# Fitting a nanobody to a yippee-like protein

The site on this yippee-like protein from flowering plants posed a mixed chemical problem. Greasy side chains lay among charged groups and backbone atoms, so a binder had to cover hydrophobic surface without stranding polar groups away from water. All structures and binding outcomes here were predicted by a computer model, not measured.

Target sequence: MGRLYIETVQNSGGEGGEGRVRKIFKCKWCKVEFASYYDILSKDFQGRFGRAYLFRNVVNISLGPSEERLLVSGWHTVCDIYCTSCQQILGWKYEKAYEESQKYKEGMYILEKERMLKEGW

Starting nanobody: EVQLQASGGGLVQAGGSLRLSCAASGRTSSLNVMAWFRQAPGKEREFVTAISLKNGRASYTDSVKGRFTISRDNAKNTVYLEMNSLKPEDTAVYYCATARPNNAGPVTDPSVFNYWGQGTQVTVSS

The predicted pose of the binder on its target:
């Protein structure tokens, strides 16, 4: 597989993104940047290895195959996500939620807290 | 608060059938899934099956596909596990489980469940 270009996380993520202190989540292993703190939609999630955060935007990741998975919140279609640089699994991306109450997650990303390092705070 | 009562276990010969029940009481209207796990002596608790309480669609571990069927009766707040073609390796205590709906974890991971039944013993003799 050819190497992908590595992006820099932009300090966006809703209100007041520009001009704020840069707070970034990075790969625990290879340190490439994944997401801005200001793109967190929820900190009240759980992944395979403990707490996870729901993000609106994530960069420097690869998508695995789309698959249907039964979560405690119901059926979803998801893709596992991997660090594009070191291929460590990070969480998953929600493609579809079958329950109306869960559709707010579609297109969003779960990153597991223990797979990331913080920079800027 | 949610309480779960599992029942229907027993002793059966290999090739036989059993039907387990898990009745939920308390604040049940927000529940999205119900799952069955089992634990054999000396082993970790393992996933067997789960069902969406909203649409009735189920997920099964590979070793029980085609032999076990999970179903729901929402009017009774109860799920059932019909176990057919039972094998001695199905011998275990069977536990039902559920969780609050805002957790994102997969049903195959027992750590994502907040509420557990007491369990019911299934013993399959050869």
């Amino acid at each position: 597989m050819g190497r992908l270009y590595i992006e820099t996380v932009q300090n966006s993520g809703g209100e007041g993104g520009e001009g704020r202190v840069r707070k970034i989540f990075k790969c625990k292993w290879c340190k490439v940047e994944f997401a801005s703190y200001y793109d967190i939609l929820s900190k009240d999630f759980q992944g395979r290895f403990g707490r996870a955060y729901l993000f609106r935007n994530v960069v420097n990741i690869s998508l695995g195959p789309s698959e249907e998975r039964l979560l405690v919140s119901g059926w979803h279609t998801v893709c596992d996500i991997y660090c594009t640089s070191c291929q460590q699994i990070l969480g998953w991306k929600y493609e579809k939620a079958y329950e109306e109450s869960q559709k707010y997650k579609e297109g969003m990303y779960i990153l597991e807290k223990e797979r990331m390092l913080k920079e800027g705070w | 608060e949610v309480q779960l009562q599992a029942s229907g276990g027993g002793l059966v010969q290999a090739g036989g059938s059993l039907r387990l029940s898990c009745a939920a009481s308390g604040r049940t209207s927000s529940l999205n899934v119900m799952a069955w796990f089992r634990q054999a002596p000396g082993k970790e608790r393992e996933f067997v099956t789960a069902i969406s309480l909203k649409n009735g669609r189920a997920s099964y571990t590979d070793s029980v596909k085609g032999r076990f069927t999970i179903s729901r009766d929402n009017a009774k707040n109860t799920v059932y596990l019909e176990m057919n073609s039972l094998k001695p390796e199905d011998t275990a205590v069977y536990y039902c489980a559920t969780a609050r709906p805002n957790n994102a974890g997969p049903v195959t991971d027992p750590s994502v469940f907040n509420y557990w039944g007491q369990g019911t013993q299934v013993t399959v003799s050869s």

Numbering is sequential along each chain, not an antibody scheme. Residues belong to the nanobody unless marked as the target's.

## CDR2 and the neighboring loops

The first variant swapped R to H at position 57 in CDR2 and N to Y at position 103 in CDR3. R57 had formed a salt bridge with target E68 and lain against target W75, while N103 only grazed the target. Under these swaps, predicted affinity fell sharply. H57 kept the tryptophan contact but lost the salt bridge, and Y103 rested on target Q46. The missing charge pair was a plausible cause, though neither swap was tested alone.

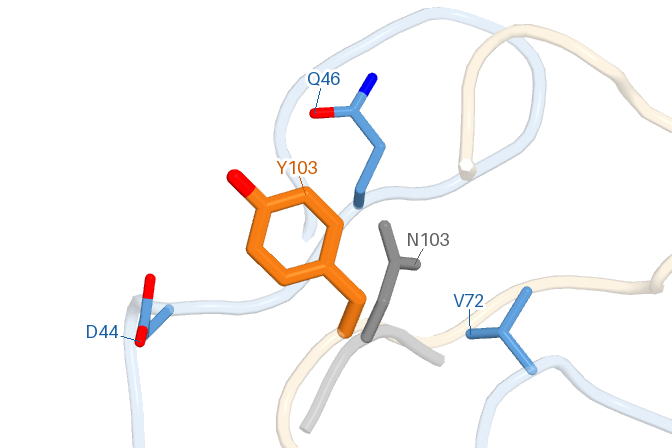
N to Y at position 103 near target D44, Q46 and V72, with the old side chain gray, the new one orange and target residues blue. Only one of the repeated predictions is pictured each time, with dashes for its possible hydrogen bonds; the description keeps to bonds found in a majority of the models.

Next came A to Y at position 50 and I to G at position 51, where both CDR2 residues had just brushed target L70. In simulations, this variant was predicted to bind far less favorably than the current lead, still the starting design. No reliable arrangement of the complex emerged, so contacts could not explain why. Tyrosine may have crowded the interface, or glycine may have loosened the fold.

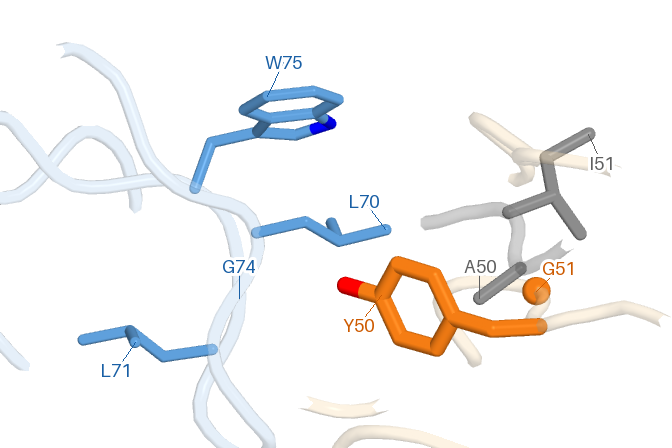
A to Y at position 50 and I to G at position 51, near target L70 and W75.

Another variant swapped N to D at position 32 in CDR1 and S to R at position 111 in CDR3. N32 had rested on target S73, and S111 had no consistent partner. Assessed computationally, the binder performed like the current lead, which stayed. D32 made only faint contact, while R111 hydrogen-bonded to the backbone of target R48 and touched target F49. Gain and loss may have cancelled.

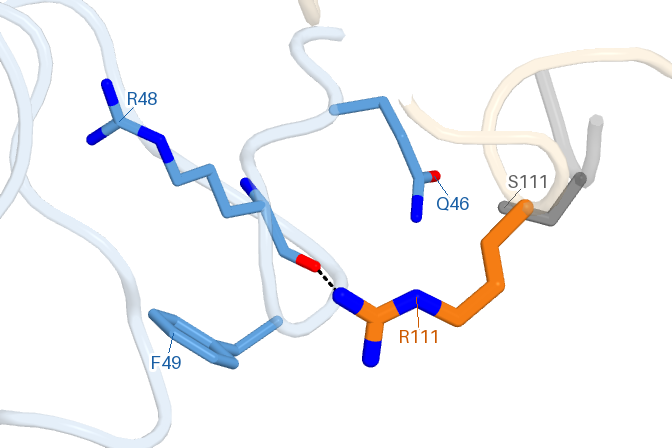
S to R at position 111, near target Q46, R48 and F49.

## CDR1 and CDR2 along target residues 68 to 75

In CDR1, N to Y at position 32 was paired with V to T at position 33. N32 had touched target S73, and V33 had covered target L70 and V72. This variant was predicted to bind more avidly and became the current lead.

Y32 kept the old contact, reached target E99 and hydrogen-bonded to target S101 and Q102. T33, shaped much like valine, kept its packing and added a hydrogen bond to the backbone of target V72. Either swap, or both, could have supplied the gain.

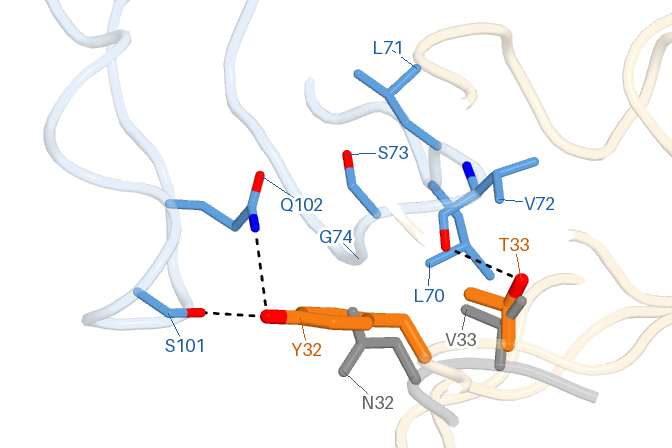
N to Y at position 32 and V to T at position 33, near target L70, V72, S73, S101 and Q102.

Back in CDR2, R to F at position 57 accompanied S to P at position 59. Both old residues had lain against target W75, and R57 had also paired with target E68. Compared with the current lead, the variant's modelled binding was judged far worse. It could not be placed dependably on the target, leaving the reason uncertain. Phenylalanine could offer no salt bridge, and proline may have distorted the backbone.

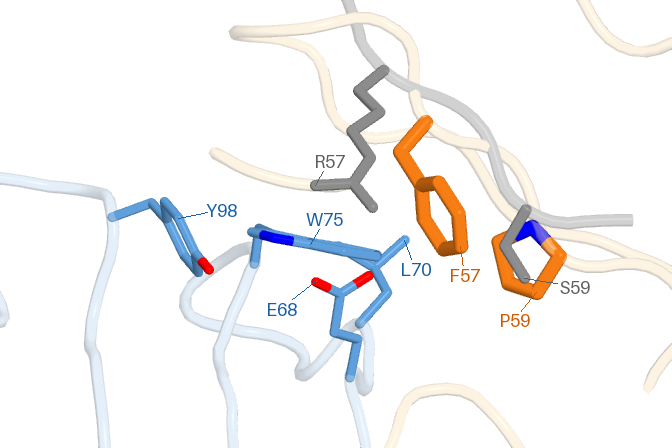
R to F at position 57 and S to P at position 59, near target E68, L70 and W75.

The swaps T to M at position 33 and R to I at position 57 replaced the residues bonded to the backbone of target V72 and to target E68, respectively. Against the current lead, the variant lost heavily on predicted affinity. M33 gave up the hydrogen bond and its contact with target L70, while I57 stayed on target W75 without the salt bridge. Either lost polar interaction could have mattered.

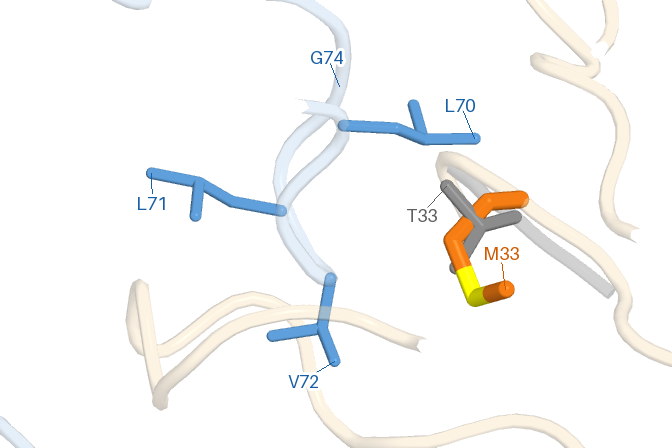
T to M at position 33, near target L70, L71 and V72.

The next variant combined Y to R at position 32 with D to H at position 109 in CDR3. Y32 had spanned target S73, E99, S101 and Q102, while D109 skimmed target R48. Under these swaps, predicted affinity held steady, and the current lead was kept. R32 lost target Q102 but formed a salt bridge with target E99, and H109 leaned on target R48. A long, charged side chain apparently could stand in for tyrosine, at least in this pairing.

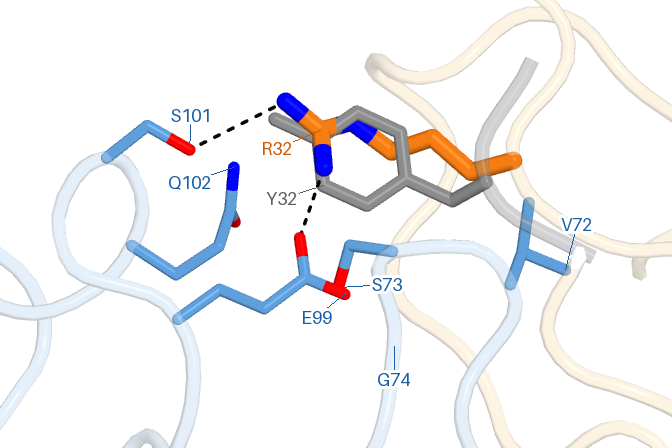
Y to R at position 32, near target S73, E99, S101 and Q102.

## CDR3 and CDR1 around target F45 and V72

A single CDR3 swap followed, A to V at position 104. Alanine had touched target F45 and shared a backbone hydrogen bond with target Q46. In simulations, the variant was predicted to bind more favorably than the current lead, which it replaced. V104 retained those contacts and also reached target W92 and I110, while backbone bonding to target Q46 was gained at N102 and lost at G105. The branched side chain probably filled hydrophobic space that alanine had left open.

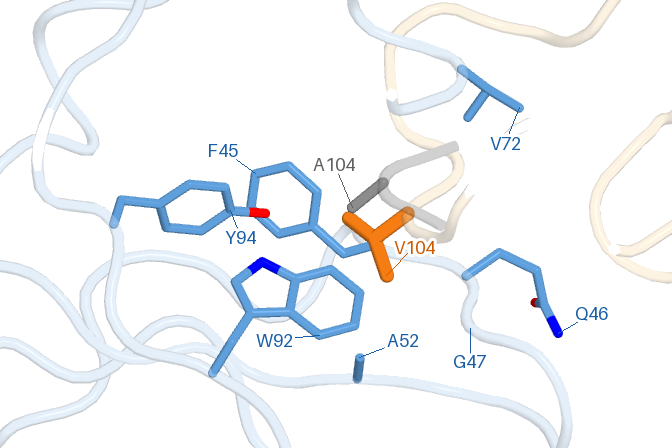
A to V at position 104, near target F45, Q46 and W92.

Then T to L at position 33 was tried alone. Threonine had sat on target L70 and V72, hydrogen-bonding to the latter's backbone. Assessed in the model, the binder fell far short of the current lead. L33 retained only target L70. This isolated swap suggested that the position needed a compact shape, a hydroxyl or both, despite its greasy neighbors.

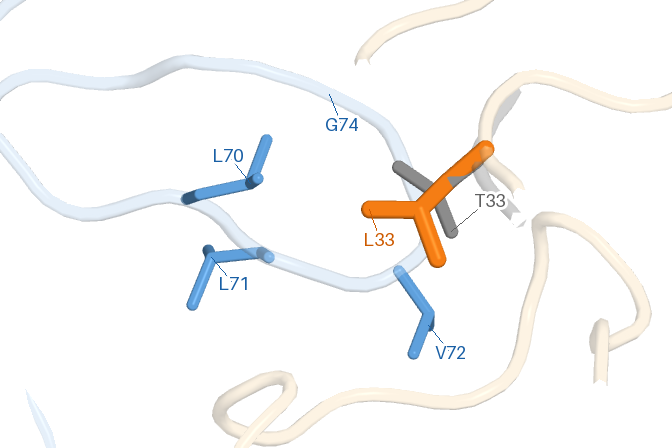
T to L at position 33, near target L70, L71 and V72.

Another pair was Y to Q at position 32 and N to D at position 102 in CDR3. Y32 had hydrogen-bonded to target S101 and Q102, and N102 to the backbone of target D44 and Q46. The variant was expected to bind less avidly than the current lead. Q32 no longer reached target E99 or S101, and D102 lost the bond to target D44. The loss of tyrosine's broad ring may have mattered, as may aspartate's lack of a side-chain hydrogen-bond donor.

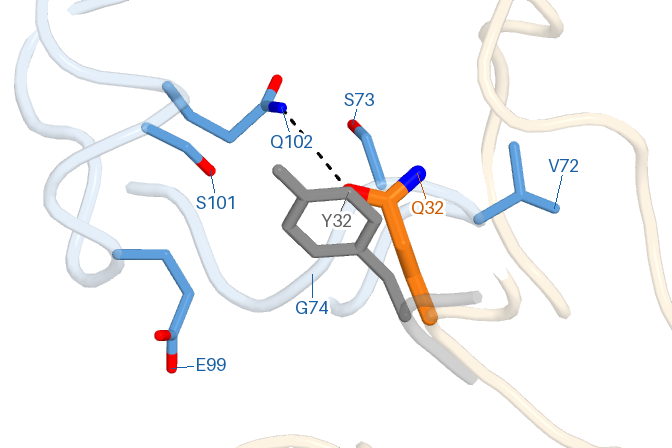
Y to Q at position 32, near target S73, E99, S101 and Q102.

## The loops between target R48 and V72

Within CDR3, G to R at position 105 came with V to I at position 107. The old residues had bonded backbone to backbone with target V72 and L70, respectively. Compared with the current lead, computed binding was judged much worse. Those bonds disappeared, although I107 still nestled against target L70, L71 and V72. R105 also brought its positive charge close to target R48, so repulsion and a displaced backbone were both plausible causes.

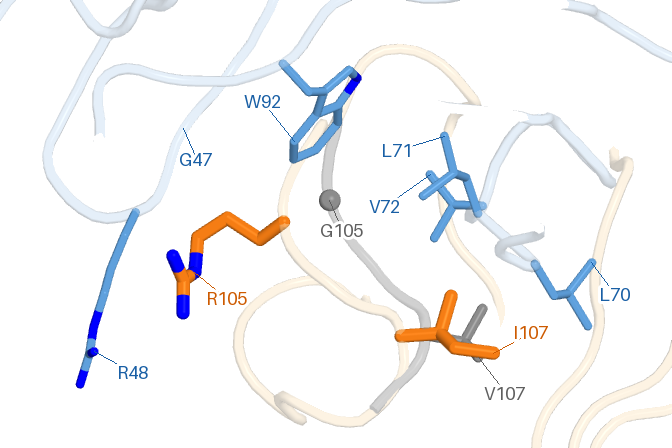
G to R at position 105 and V to I at position 107, near target R48, L70 and V72.

Also in CDR3, N to S at position 103 was joined by F to M at position 113. N103 had rested on target Q46, and F113 on target V72. Against the current lead, this variant won on predicted affinity, and both swaps were carried forward. S103 made only glancing contact, M113 stayed on target V72, and V112 gained contact with target G47. Smaller or more flexible side chains may have let the loop settle, but the contacts did not clearly explain the gain.

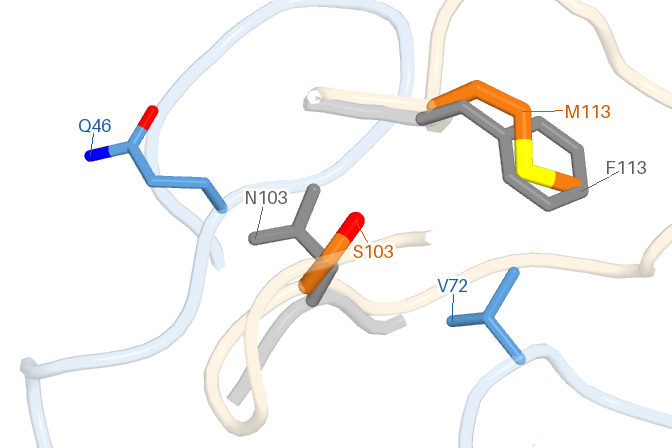
N to S at position 103 and F to M at position 113, near target Q46 and V72.

The following variant swapped S to F at position 59 and G to V at position 105. S59 had touched target L70 and W75, and G105 had bonded to the backbone of target V72. Under these swaps, predicted affinity dropped steeply. F59 lost target L70, while V105 kept the backbone bond and pressed on target G47 and R48. Arginine at position 105 had met the same residues, hinting that room was scarce there, though F59 could equally have been responsible.

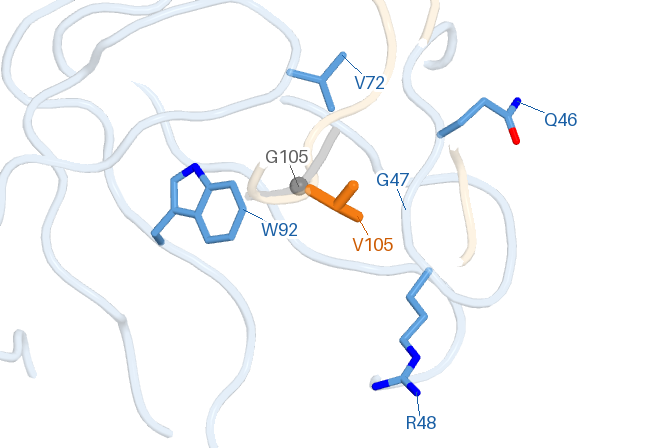
G to V at position 105, near target G47, R48 and V72.

On its own, M to L at position 113 changed a residue that had lain against target V72. In simulations, the variant was predicted to bind about as favorably as the current lead, so methionine stayed. L113 scarcely reached target V72, and S59 slipped off target L70. Close packing at position 113 therefore seemed to contribute little.

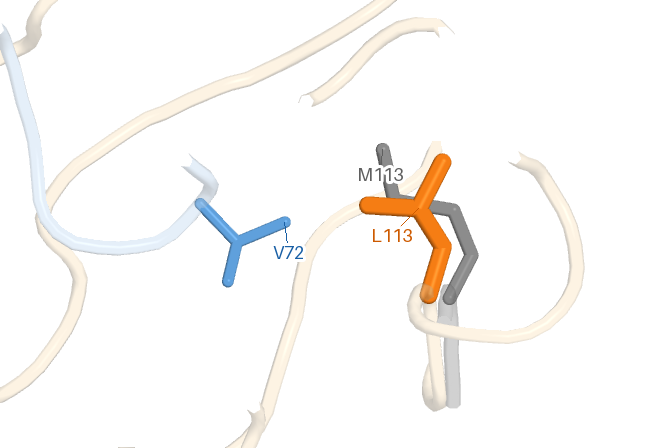
M to L at position 113, near target V72.

The swap T to I at position 33 was combined with V to F at position 112 in CDR3. T33 had engaged target L70 and V72, and V112 had touched target G47 and R48. Assessed computationally, the binder underperformed the current lead. Both new residues kept those packing partners, but I33 lacked the hydrogen bond to the backbone of target V72. Methionine and leucine had lost it too, which pointed to the hydroxyl, although F112 may have contributed.

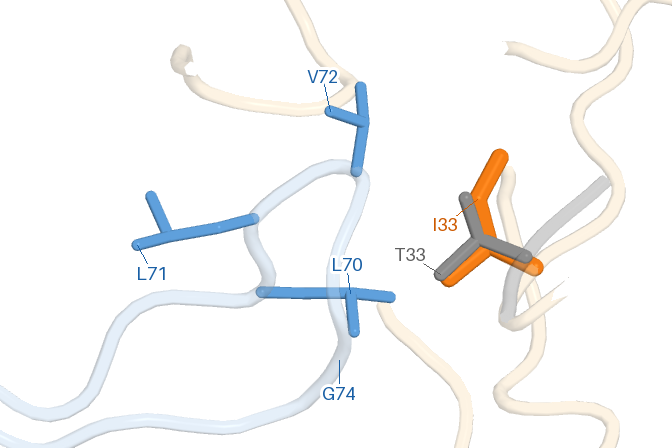
T to I at position 33, near target L70, L71 and V72.

## The assembled interface

The best design carried Y32, T33, S103, V104 and M113. It was predicted to bind far better than the starting nanobody, with a confidently modelled interface.

Final sequence: EVQLQASGGGLVQAGGSLRLSCAASGRTSSLYTMAWFRQAPGKEREFVTAISLKNGRASYTDSVKGRFTISRDNAKNTVYLEMNSLKPEDTAVYYCATARPNSVGPVTDPSVMNYWGQGTQVTVSS

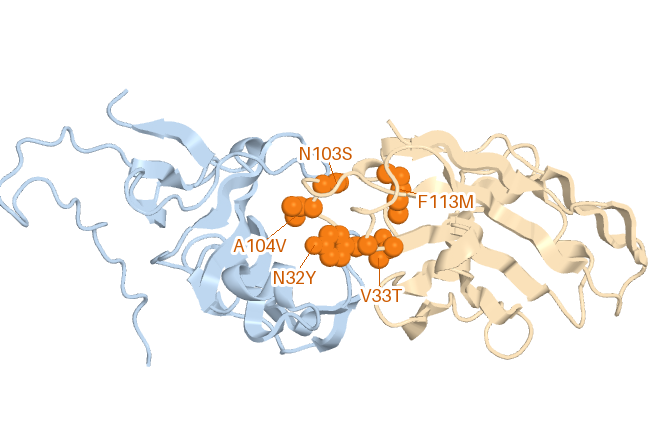
The final complex, with the target pale blue, the nanobody pale orange and side chains that differ from the start as orange spheres.

The predictions favored a CDR3 whose backbone paired with target Q46, L70 and V72, with a modest hydrophobic side chain at position 104 reaching target F45, W92 and I110. In CDR1, they favored compact, hydrogen-bonding threonine at position 33 and a long residue with a polar tip, tyrosine or perhaps arginine, at position 32. They also favored keeping R57 opposite target E68 and N102 beside target D44, while position 113 accepted methionine or leucine.

The clearest swap to avoid was leucine at position 33, and other large hydrophobic residues there also fared poorly. On the weaker evidence of paired swaps, the predictions favored preserving the positive charge at position 57, glycine at position 105, I51, and the small side chains of A50 and S59.